The target is molybdenum cofactor guanylyltransferase from Actinomycetes, or possibly one domain of that enzyme.

Target sequence: MPFDAVLLAGGRARRFGADKPAAPLGGRTLLEWAADAASGASRLIVVGPRRDVLPEAVFVREDPPGAGPVPALRAGLAEVRSQWLVLLAADLPFLRPVHVTGLLDAAAERAGAVLLDDEGREQWLAGCWRSATLRDALNAYTGASLRGLLGPLDPALVAPPPGSRPAWYDCDTPEDLAAAEHLL

The binder is a 67-residue minibinder with two helices.

Starting design: SRENILYRLRLYREAMEETAEYIAELRRELAESSSGKEREEIKRKIRQAQAYYDQLQSLYDAVAAEL

Co-folded model of the target and the binder:
């Protein structure tokens, strides 16, 4: 099924000490790893500062910049044209195309799908959504959290793929990035 | 399209192969483990990986039916 990808890449990792989406891992930036997971998207939309990678991507920002994940999603969703969108954070280097394809296939009879971590917690920035359903929810939503927006849509919950490279593994610190290098 | 279907089939098949290799690794670790707690954790991981493999097989079969 055709889909557009929305990557949230605002670069606000306080513990990281640098621009996290631009941080290198295995010869690619974290942002490039996230884009690779969404390979096959009809459009790639990055919500964040323009960077020297992903020349085909549409770069947008929420107004004001850094207003939070719901304003960021709103800015990205304005650029979506497909009936489906894949919503990803830019710090999941082990998320792969097979995982994104699996989310889309799991979502076919639902409003969307989200990945769970190994504790059963919803990963609201690793999922896919029917664009029209999400747009309607956003138009009515006055809260600040993705959970408050997305939870009521009752998405399919997808168990985490097992393995030494967890799809839900997020790089929040330089130590996380170093550990990820060893797992490549 | 037919190309898209074949691409998705390849992704699922490769993931199944990787998961089978992971299960084989876990079974080797289980055979070498003597700690009761460690053994139960390895068994839990094997159950999770087998369930994922079965899910991938189901997805593969559903996509193949689109051909």
């Amino acid at each position: 099924m055709p889909f557009d990808a929305v990557l949230l890449a605002g670069g606000r990792a306080r513990r990281f000490g640098a621009d996290k989406p631009a941080a290198p891992l295995g010869g690619r930036t974290l942002l490039e790893w996230a884009a690779d997971a969404a390979s096959g998207a009809s459009r790639l939309i990055v919500v964040g500062p323009r960077r020297d990678v992903l020349p085909e991507a549409v770069f947008v920002r929420e107004d004001p910049p850094g207003a939070g994940p719901v304003p960021a999603l709103r800015a990205g969703l304005a650029e979506v044209r497909s009936q489906w969108l894949v919503l990803l954070a830019a710090d999941l280097p082990f998320l792969r195309p097979v995982h994104v394809t699996g989310l889309l296939d799991a979502a076919a009879e639902r409003a969307g799908a989200v990945l769970l971590d190994d504790e059963g917690r919803e990963q609201w920035l690793a999922g896919c959504w029917r664009s029209a359903t999400l747009r309607d929810a956003l138009n009515a939503y006055t809260g600040a959290s993705l959970r408050g927006l997305l939870g009521p849509l009752d998405p399919a919950l997808v168990a985490p793929p097992p393995g030494s490279r967890p799809a839900w593994y997020d790089c929040d610190t330089p130590e996380d990035l170093a550990a990820a290098e060893h797992l490549l | 399209s037919r190309e898209n279907i074949l691409y998705r089939l390849r992704l699922y098949r490769e993931a199944m192969e990787e998961t089978a290799e992971y299960i084989a690794e876990l079974r080797r670790e289980l055979a070498e483990s003597s700690s009761g707690k460690e053994r139960e954790e390895i068994k839990r991981k094997i159950r999770q990986a087998q369930a994922y493999y079965d899910q991938l097989q189901s997805l593969y079969d559903a996509v193949a039916a689109e051909l």

The site centres on a helical stretch of the target from Pro97 to Ala106, with Arg96 just before it and a loop carrying Pro161, Pro162 and Gly163 nearby. The binder's first helix presents Arg8, Leu11, Tyr12, Ala15 and Glu18 to Arg96 and the helical stretch. Its Tyr22, together with Ala49 and Tyr52 from the second helix, meets the loop.

Every structure and change in binding described here is a computer prediction, not an experimental observation. Each candidate carries one or more swaps and is compared with the parent, the best design up to that point.

## Candidate 1: Glu32 to Arg

Swapping the binder's Glu32 for Arg leaves performance in silico about the same. Neither side chain makes steady contact with the target from this spot on the first helix, which probably explains why reversing the charge matters so little. The parent stays.

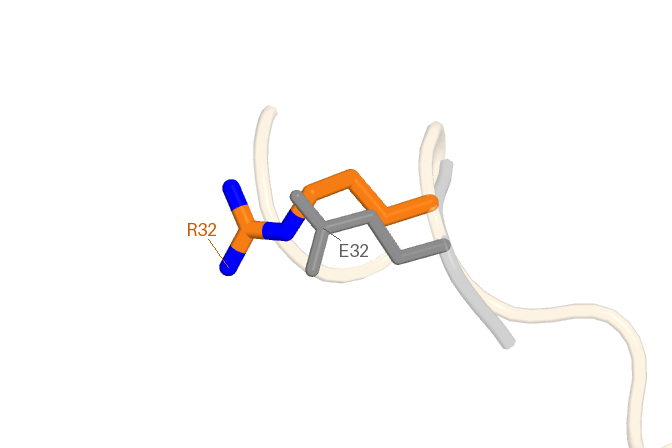
Glu32 to Arg, with no target residue near enough to draw; in the close-ups, old side chains are gray, new ones orange and target residues blue. These views use one predicted model apiece and draw its polar contacts as dashes; the text counts only contacts that most of the models share.

## Candidate 2: Arg8 to His, Ala15 to Asn, Glu18 to Asp

With these three swaps, the candidate underperforms badly in silico. In the parent, Arg8 and Glu18 form salt bridges with the target's Asp105 and Arg96, while Ala15 rests against its Val98. His and Asp have shorter reach, and Asn brings a polar group to a nonpolar contact. No reliable binding pose emerges, and the loss cannot be assigned to any one swap.

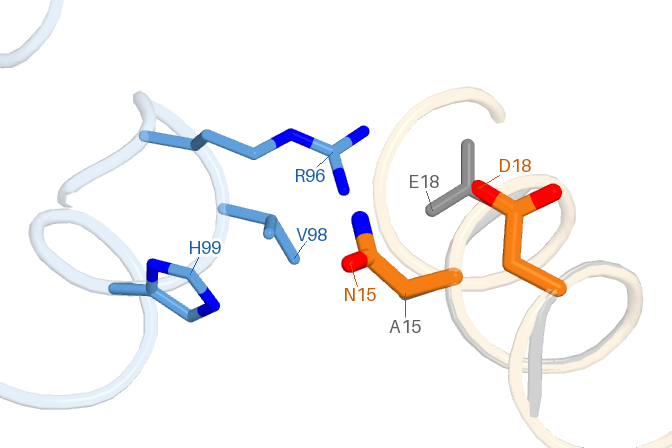
Ala15 to Asn and Glu18 to Asp, overlaid on the parent's pose near target Arg96, Val98 and His99.

## Candidate 3: Ser58 to Arg

Replacing Ser58 with Arg gives a candidate that matches the parent in silico. This second-helix position has no lasting contact with the target, and even the long arginine side chain finds none. The swap is not kept.

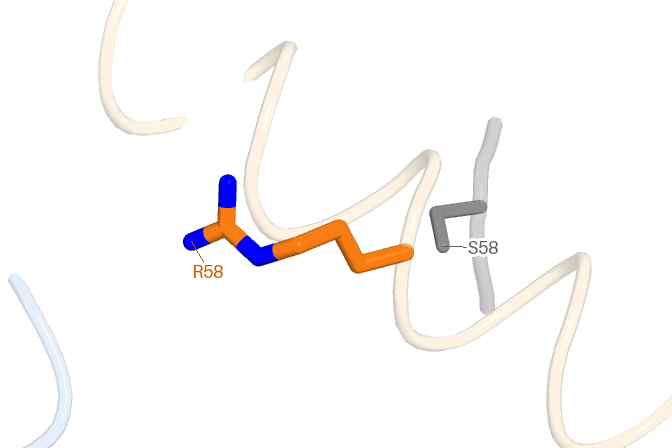
Ser58 to Arg, with no target residue within drawing range.

## Candidate 4: Tyr7 to Met

Changing Tyr7 to Met makes no real difference in silico. The binder's tyrosine only grazes the target's Ser39 and Pro97, and methionine gives up even that. The ring at this edge of the interface appears to contribute little, and the parent is unchanged.

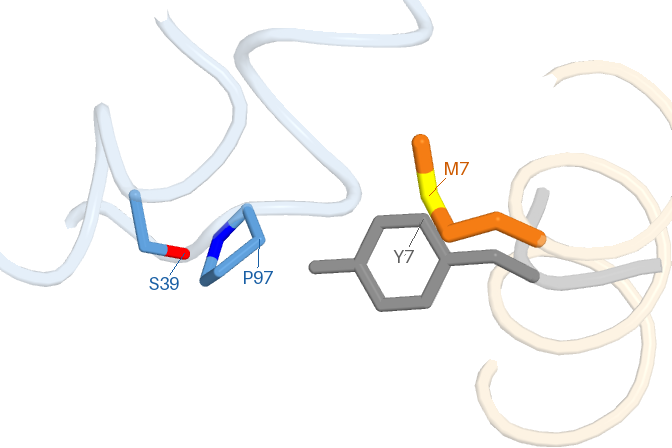
Tyr7 to Met beside target Ser39 and Pro97.

## Candidate 5: Leu11 to Tyr

The swap of Leu11 to Tyr underperforms by a wide margin in silico. Leucine sits against the target's Pro97 and Val98, a nonpolar patch well suited to its branched hydrocarbon side chain. With tyrosine, the binder has no dependable placement. A likely reason is that the longer, rigid ring and its hydroxyl fit this patch poorly.

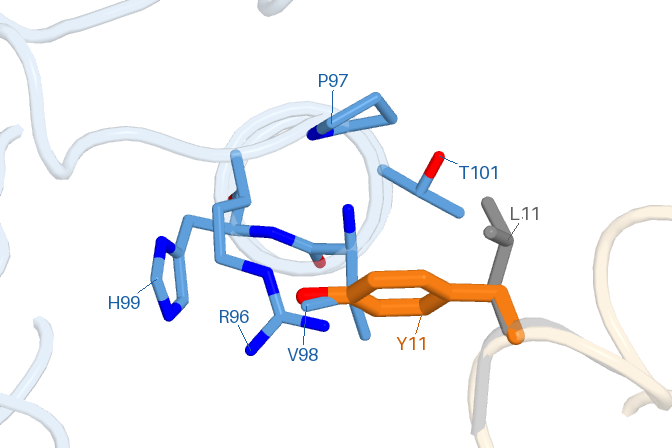
Leu11 to Tyr, overlaid on the parent's pose among target Arg96, Pro97, Val98, His99 and Thr101.

## Candidate 6: Ala49 to Gly

With Ala49 changed to Gly, the candidate runs level with the parent in silico. Alanine's methyl group lies against the target's Pro162, whereas glycine only brushes it. The contact seems dispensable, perhaps because the binder's Tyr22 and Tyr52 also cover that proline. The parent keeps its alanine.

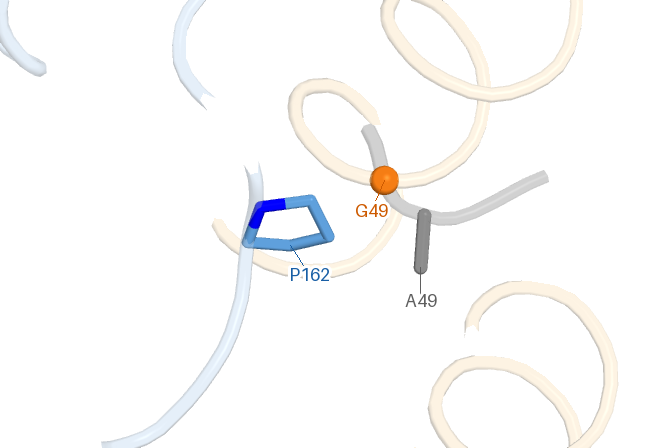
Ala49 to Gly next to target Pro162.

## Candidate 7: Ala20 to Glu

Ala20 to Glu neither outperforms nor underperforms in silico. This first-helix position makes no steady target contact with either residue, so the added negative charge has no evident partner there. The starting design remains the parent.

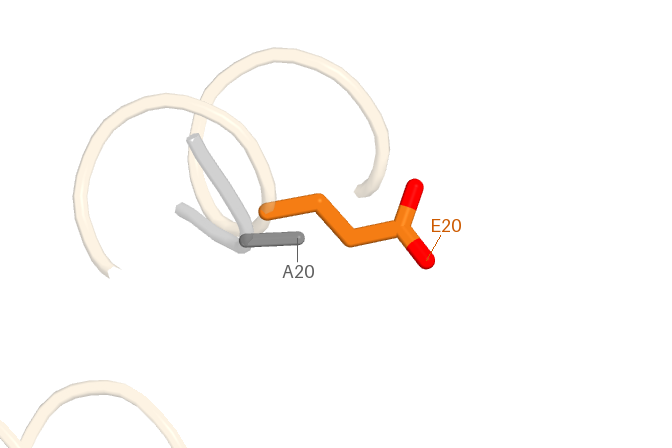
Ala20 to Glu, too far from the target for any of its residues to be drawn.

## Candidate 8: Tyr12 to Pro

Putting Pro in place of Tyr12 makes the candidate underperform in silico. Tyrosine lies across the target's Val98 and Thr101 and hydrogen-bonds to its Asp105. Proline keeps none of these contacts and, lacking a backbone NH, tends to disrupt a helix.

The binder shifts: Arg8 loses Thr101 and Asp105, and Glu18 loses its salt bridge to Arg96. New contacts, a hydrogen bond from Tyr7 to the target's Ser39 and packing of Tyr22 against its Ser164, apparently do not compensate.

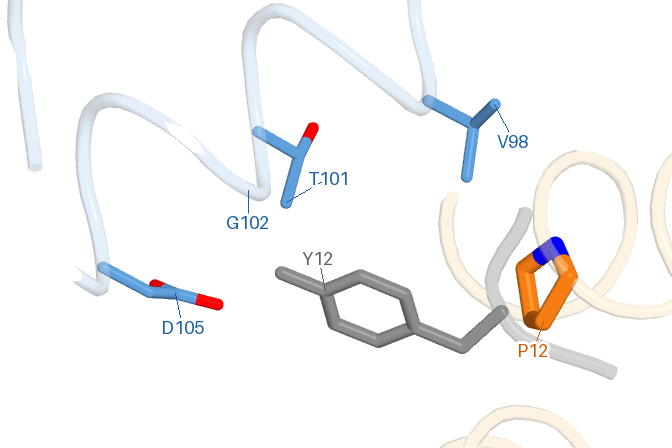
Tyr12 to Pro facing target Val98, Thr101, Gly102 and Asp105.

## Candidate 9: Leu11 to Lys, Ala49 to Gly, Val63 to Asp

Together, these swaps underperform severely in silico, and no trustworthy pose is found. Lysine puts a charge where Leu11 meets the target's Pro97 and Val98. Aspartate puts an acid where Val63 lightly touches the target's acidic Asp105. Gly49, which trims the contact with Pro162, is tolerated alone, so suspicion falls on the two charges, though their effects cannot be separated.

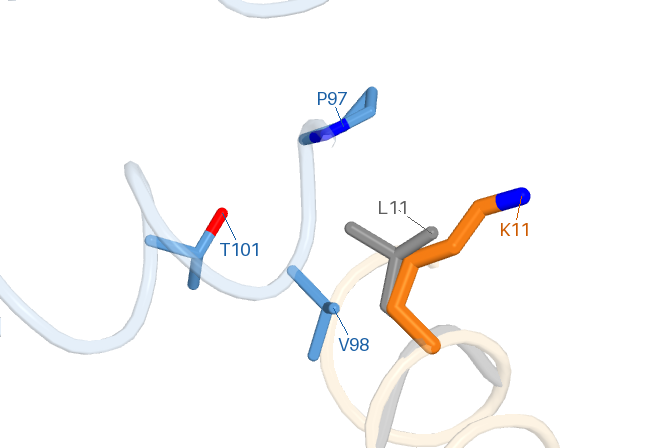
Leu11 to Lys, overlaid on the parent's pose by target Pro97, Val98 and Thr101.

## Candidate 10: Arg8 to Asp

The single swap of Arg8 to Asp underperforms heavily in silico. Arginine rests against the target's Thr101 and pairs its positive tip with Asp105. Aspartate is much shorter and carries the same charge as that partner. The candidate has no convincing pose, plausibly because it loses packing and trades attraction for repulsion.

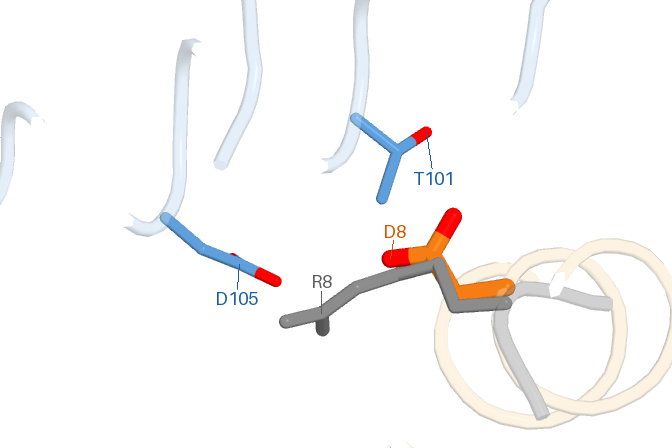
Arg8 to Asp near target Thr101 and Asp105.

## Candidate 11: Tyr12 to Phe, Ala15 to Val, Glu18 to Asp

Although each swap looks conservative, the trio greatly underperforms in silico. Phe lacks the hydroxyl with which Tyr12 can bond to the target's Asp105. Val adds bulk where Ala15 meets Val98, and Asp shortens the reach toward Arg96. The binding pose becomes uncertain, and any of these changes, or their combination, could be responsible.

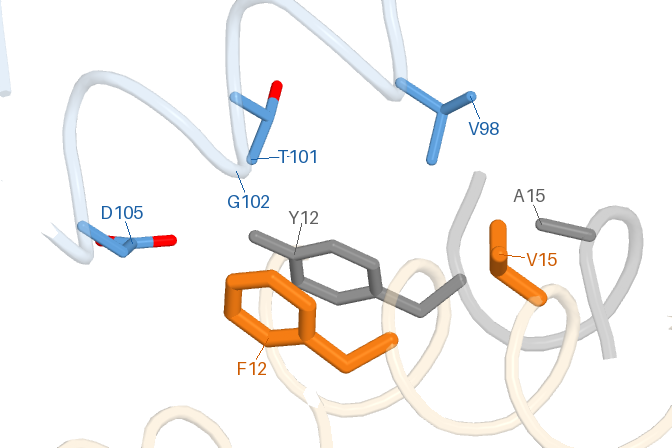
Tyr12 to Phe and Ala15 to Val, with target Val98, Thr101, Gly102 and Asp105.

## Candidate 12: Gly36 to Pro

Exchanging Gly36 for Pro yields a tie in silico. Neither residue engages the target. The position lies at the start of the binder's second helix, where proline is generally easier to accommodate than in mid-helix. The parent is again retained.

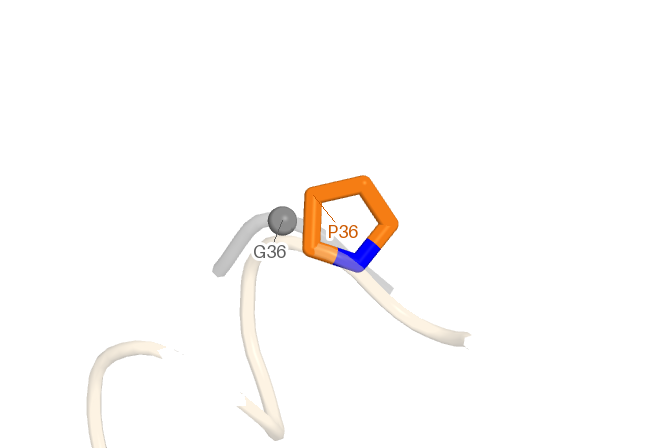
Gly36 to Pro, with no target residue close enough to appear.

## Candidate 13: Tyr7 to Ile, Leu11 to Ala, Ala15 to Tyr

This combination underperforms sharply in silico and has no well-defined pose. Tyr7 makes only glancing contacts, but Leu11 and Ala15 both bear on the target's Val98. Shrinking the leucine may leave a gap over Pro97 and Val98, while enlarging the alanine may crowd the surface. No swap here is tested alone, so these remain possibilities.

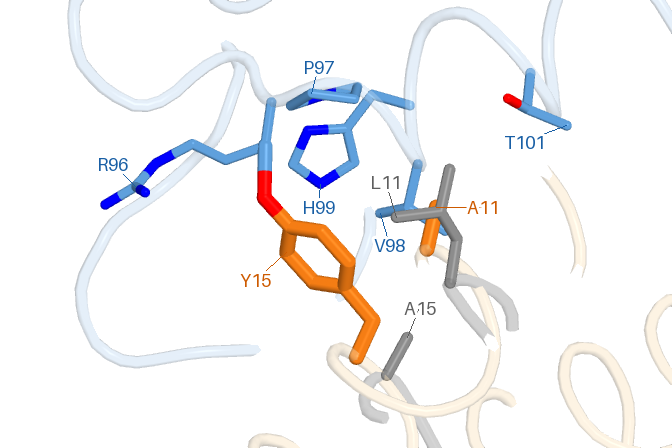
Ala15 to Tyr and Leu11 to Ala, with target Arg96, Pro97, Val98, His99 and Thr101.

## Candidate 14: Ala20 to Glu, Glu32 to Arg, Leu59 to Phe

Carrying these three swaps, the candidate outperforms the parent in silico. On the second helix, Leu59 only skims the target's Asp105, whereas Phe59 settles against Gly102, Asp105 and Ala106. Glycine and alanine leave room on a helix surface for a flat ring to approach.

Glu20 and Arg32 still make no steady target contact, and each is neutral alone. The new packing is therefore a plausible explanation, although Phe59 is not tested by itself. All three swaps pass into the new parent.

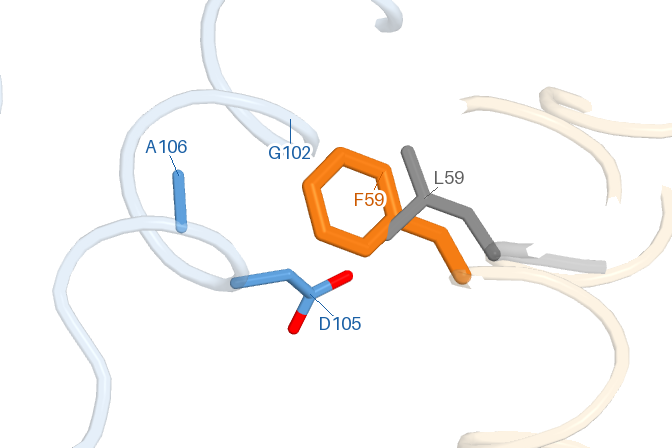
Leu59 to Phe against target Gly102, Asp105 and Ala106.

## Candidate 15: Phe59 to Trp

Going from Phe59 to Trp outperforms the new parent in silico. Tryptophan keeps the packing against the target's Gly102 and Asp105 but not against Ala106, so the contacts alone do not explain the gain. Its broader ring may cover the surface over the glycine more fully. This candidate becomes the parent.

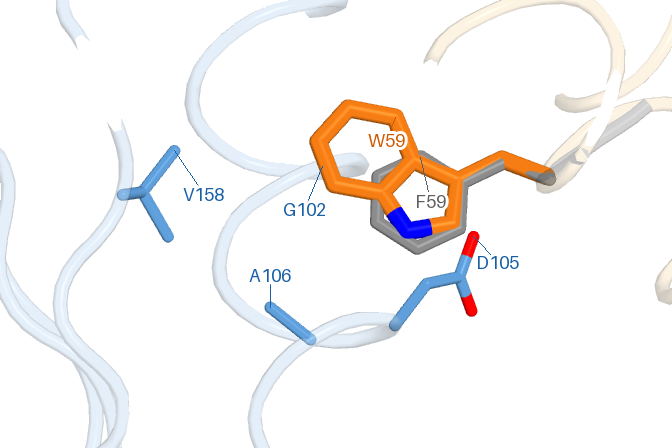
Phe59 to Trp, with target Gly102, Asp105, Ala106 and Val158.

## Candidate 16: Arg8 to Glu

When Arg8 becomes Glu, the candidate underperforms drastically in silico. The parent's contacts with the target's Thr101 and Asp105 give way to an unresolved pose. Glutamate is longer than aspartate yet also fails, suggesting that a negative charge is unwelcome beside Asp105, even with Trp59 present.

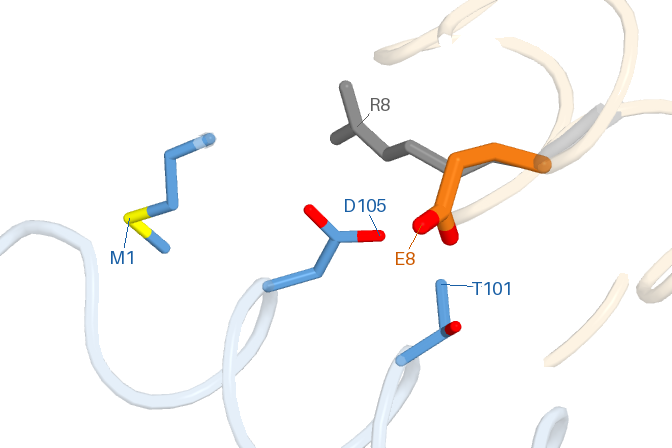
Arg8 to Glu, overlaid on the parent's pose near target Met1, Thr101 and Asp105.

## Candidate 17: Tyr7 to Asn, Arg8 to Tyr, Leu11 to Asp

In silico, these swaps leave the candidate underperforming by a long way. The binder moves to a different pose. Asn7 has no steady contact, and Tyr8 merely grazes the target's Gly40 and Thr101, without the salt bridge to Asp105. Asp11 pairs with Arg96, touches Pro97 and hydrogen-bonds to the backbone of Val98.

The binder's Trp59 gains packing on Val98 and Thr101. Its Tyr12 gains a hydrogen bond to Thr101 but loses those it makes in the parent to the Thr101 and Gly102 backbone, along with its packing on Gly102. New contacts need not make up for the arrangement they replace.

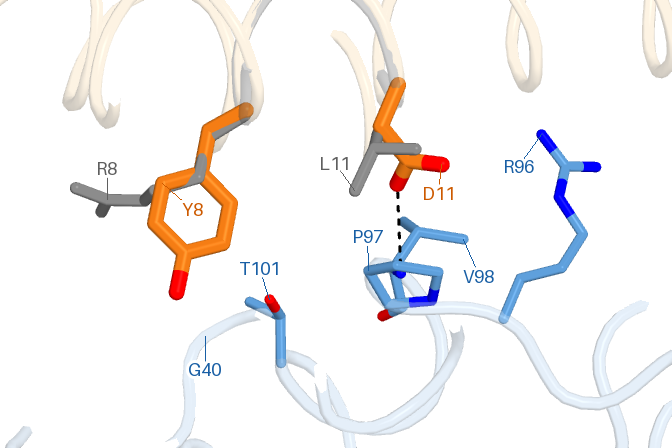
Leu11 to Asp and Arg8 to Tyr, with the parent overlaid on the new pose near target Gly40, Arg96, Pro97, Val98 and Thr101.

## Candidate 18: Leu56 to Lys

Substituting Lys for Leu56 produces a candidate that strongly underperforms in silico. This second-helix leucine makes only slight contact with the target's Val98, and lysine makes no steady contact. Elsewhere, Ala15 loses Val98, and Tyr12 loses its hydrogen bond to the Gly102 backbone. Leucine may thus support neighbouring interface residues in a way a charged side chain cannot.

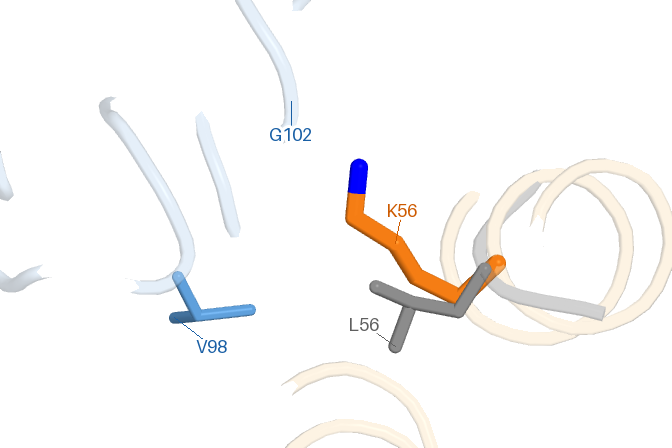
Leu56 to Lys near target Val98 and Gly102.

## The resulting design

The best design overall is candidate 15, which carries Ala20 to Glu, Glu32 to Arg and Leu59 to Trp. It far outperforms the starting design in silico, and its interface is predicted with confidence.

Final sequence: SRENILYRLRLYREAMEETEEYIAELRRELARSSSGKEREEIKRKIRQAQAYYDQLQSWYDAVAAEL

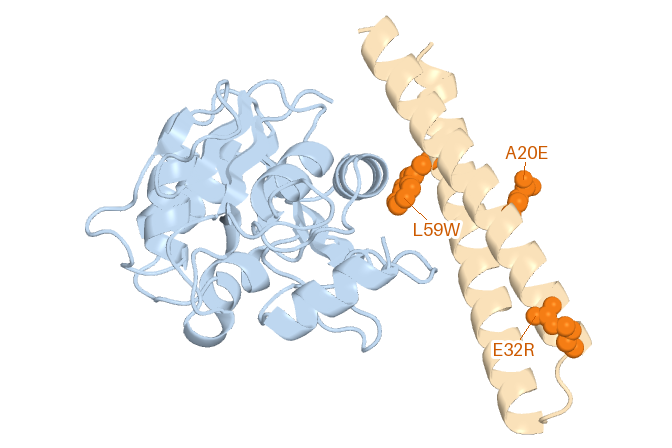
The whole final complex, with the target pale blue, the binder pale orange and side chains that differ from the start as orange spheres.

## What this target wants

The predictions favor a long, positive side chain at binder position 8, with Arg pairing with the target's Asp105, and a medium-sized nonpolar one at 11, with Leu covering Pro97 and Val98. Tyr12 combines packing on Val98, Thr101 and Gly102 with hydrogen bonds to Asp105 and the target backbone. A large aromatic at 59, preferably Trp, suits the surface over Gly102 and Asp105, with nonpolar Leu56 nearby.

Small Ala15 against Val98 and acidic Glu18 opposite Arg96 seem worth keeping, though they are only changed alongside other swaps. Tyr22 and Tyr52 cover the target's proline-rich loop, but their importance is untested. Binder positions 7, 20, 32, 36, 49 and 58 tolerate the single swaps tried.

The predictions disfavor an acid at 8, Tyr at 11, Pro at 12 and Lys at 56, as well as every combination tried that alters several of the first helix's contact residues at once.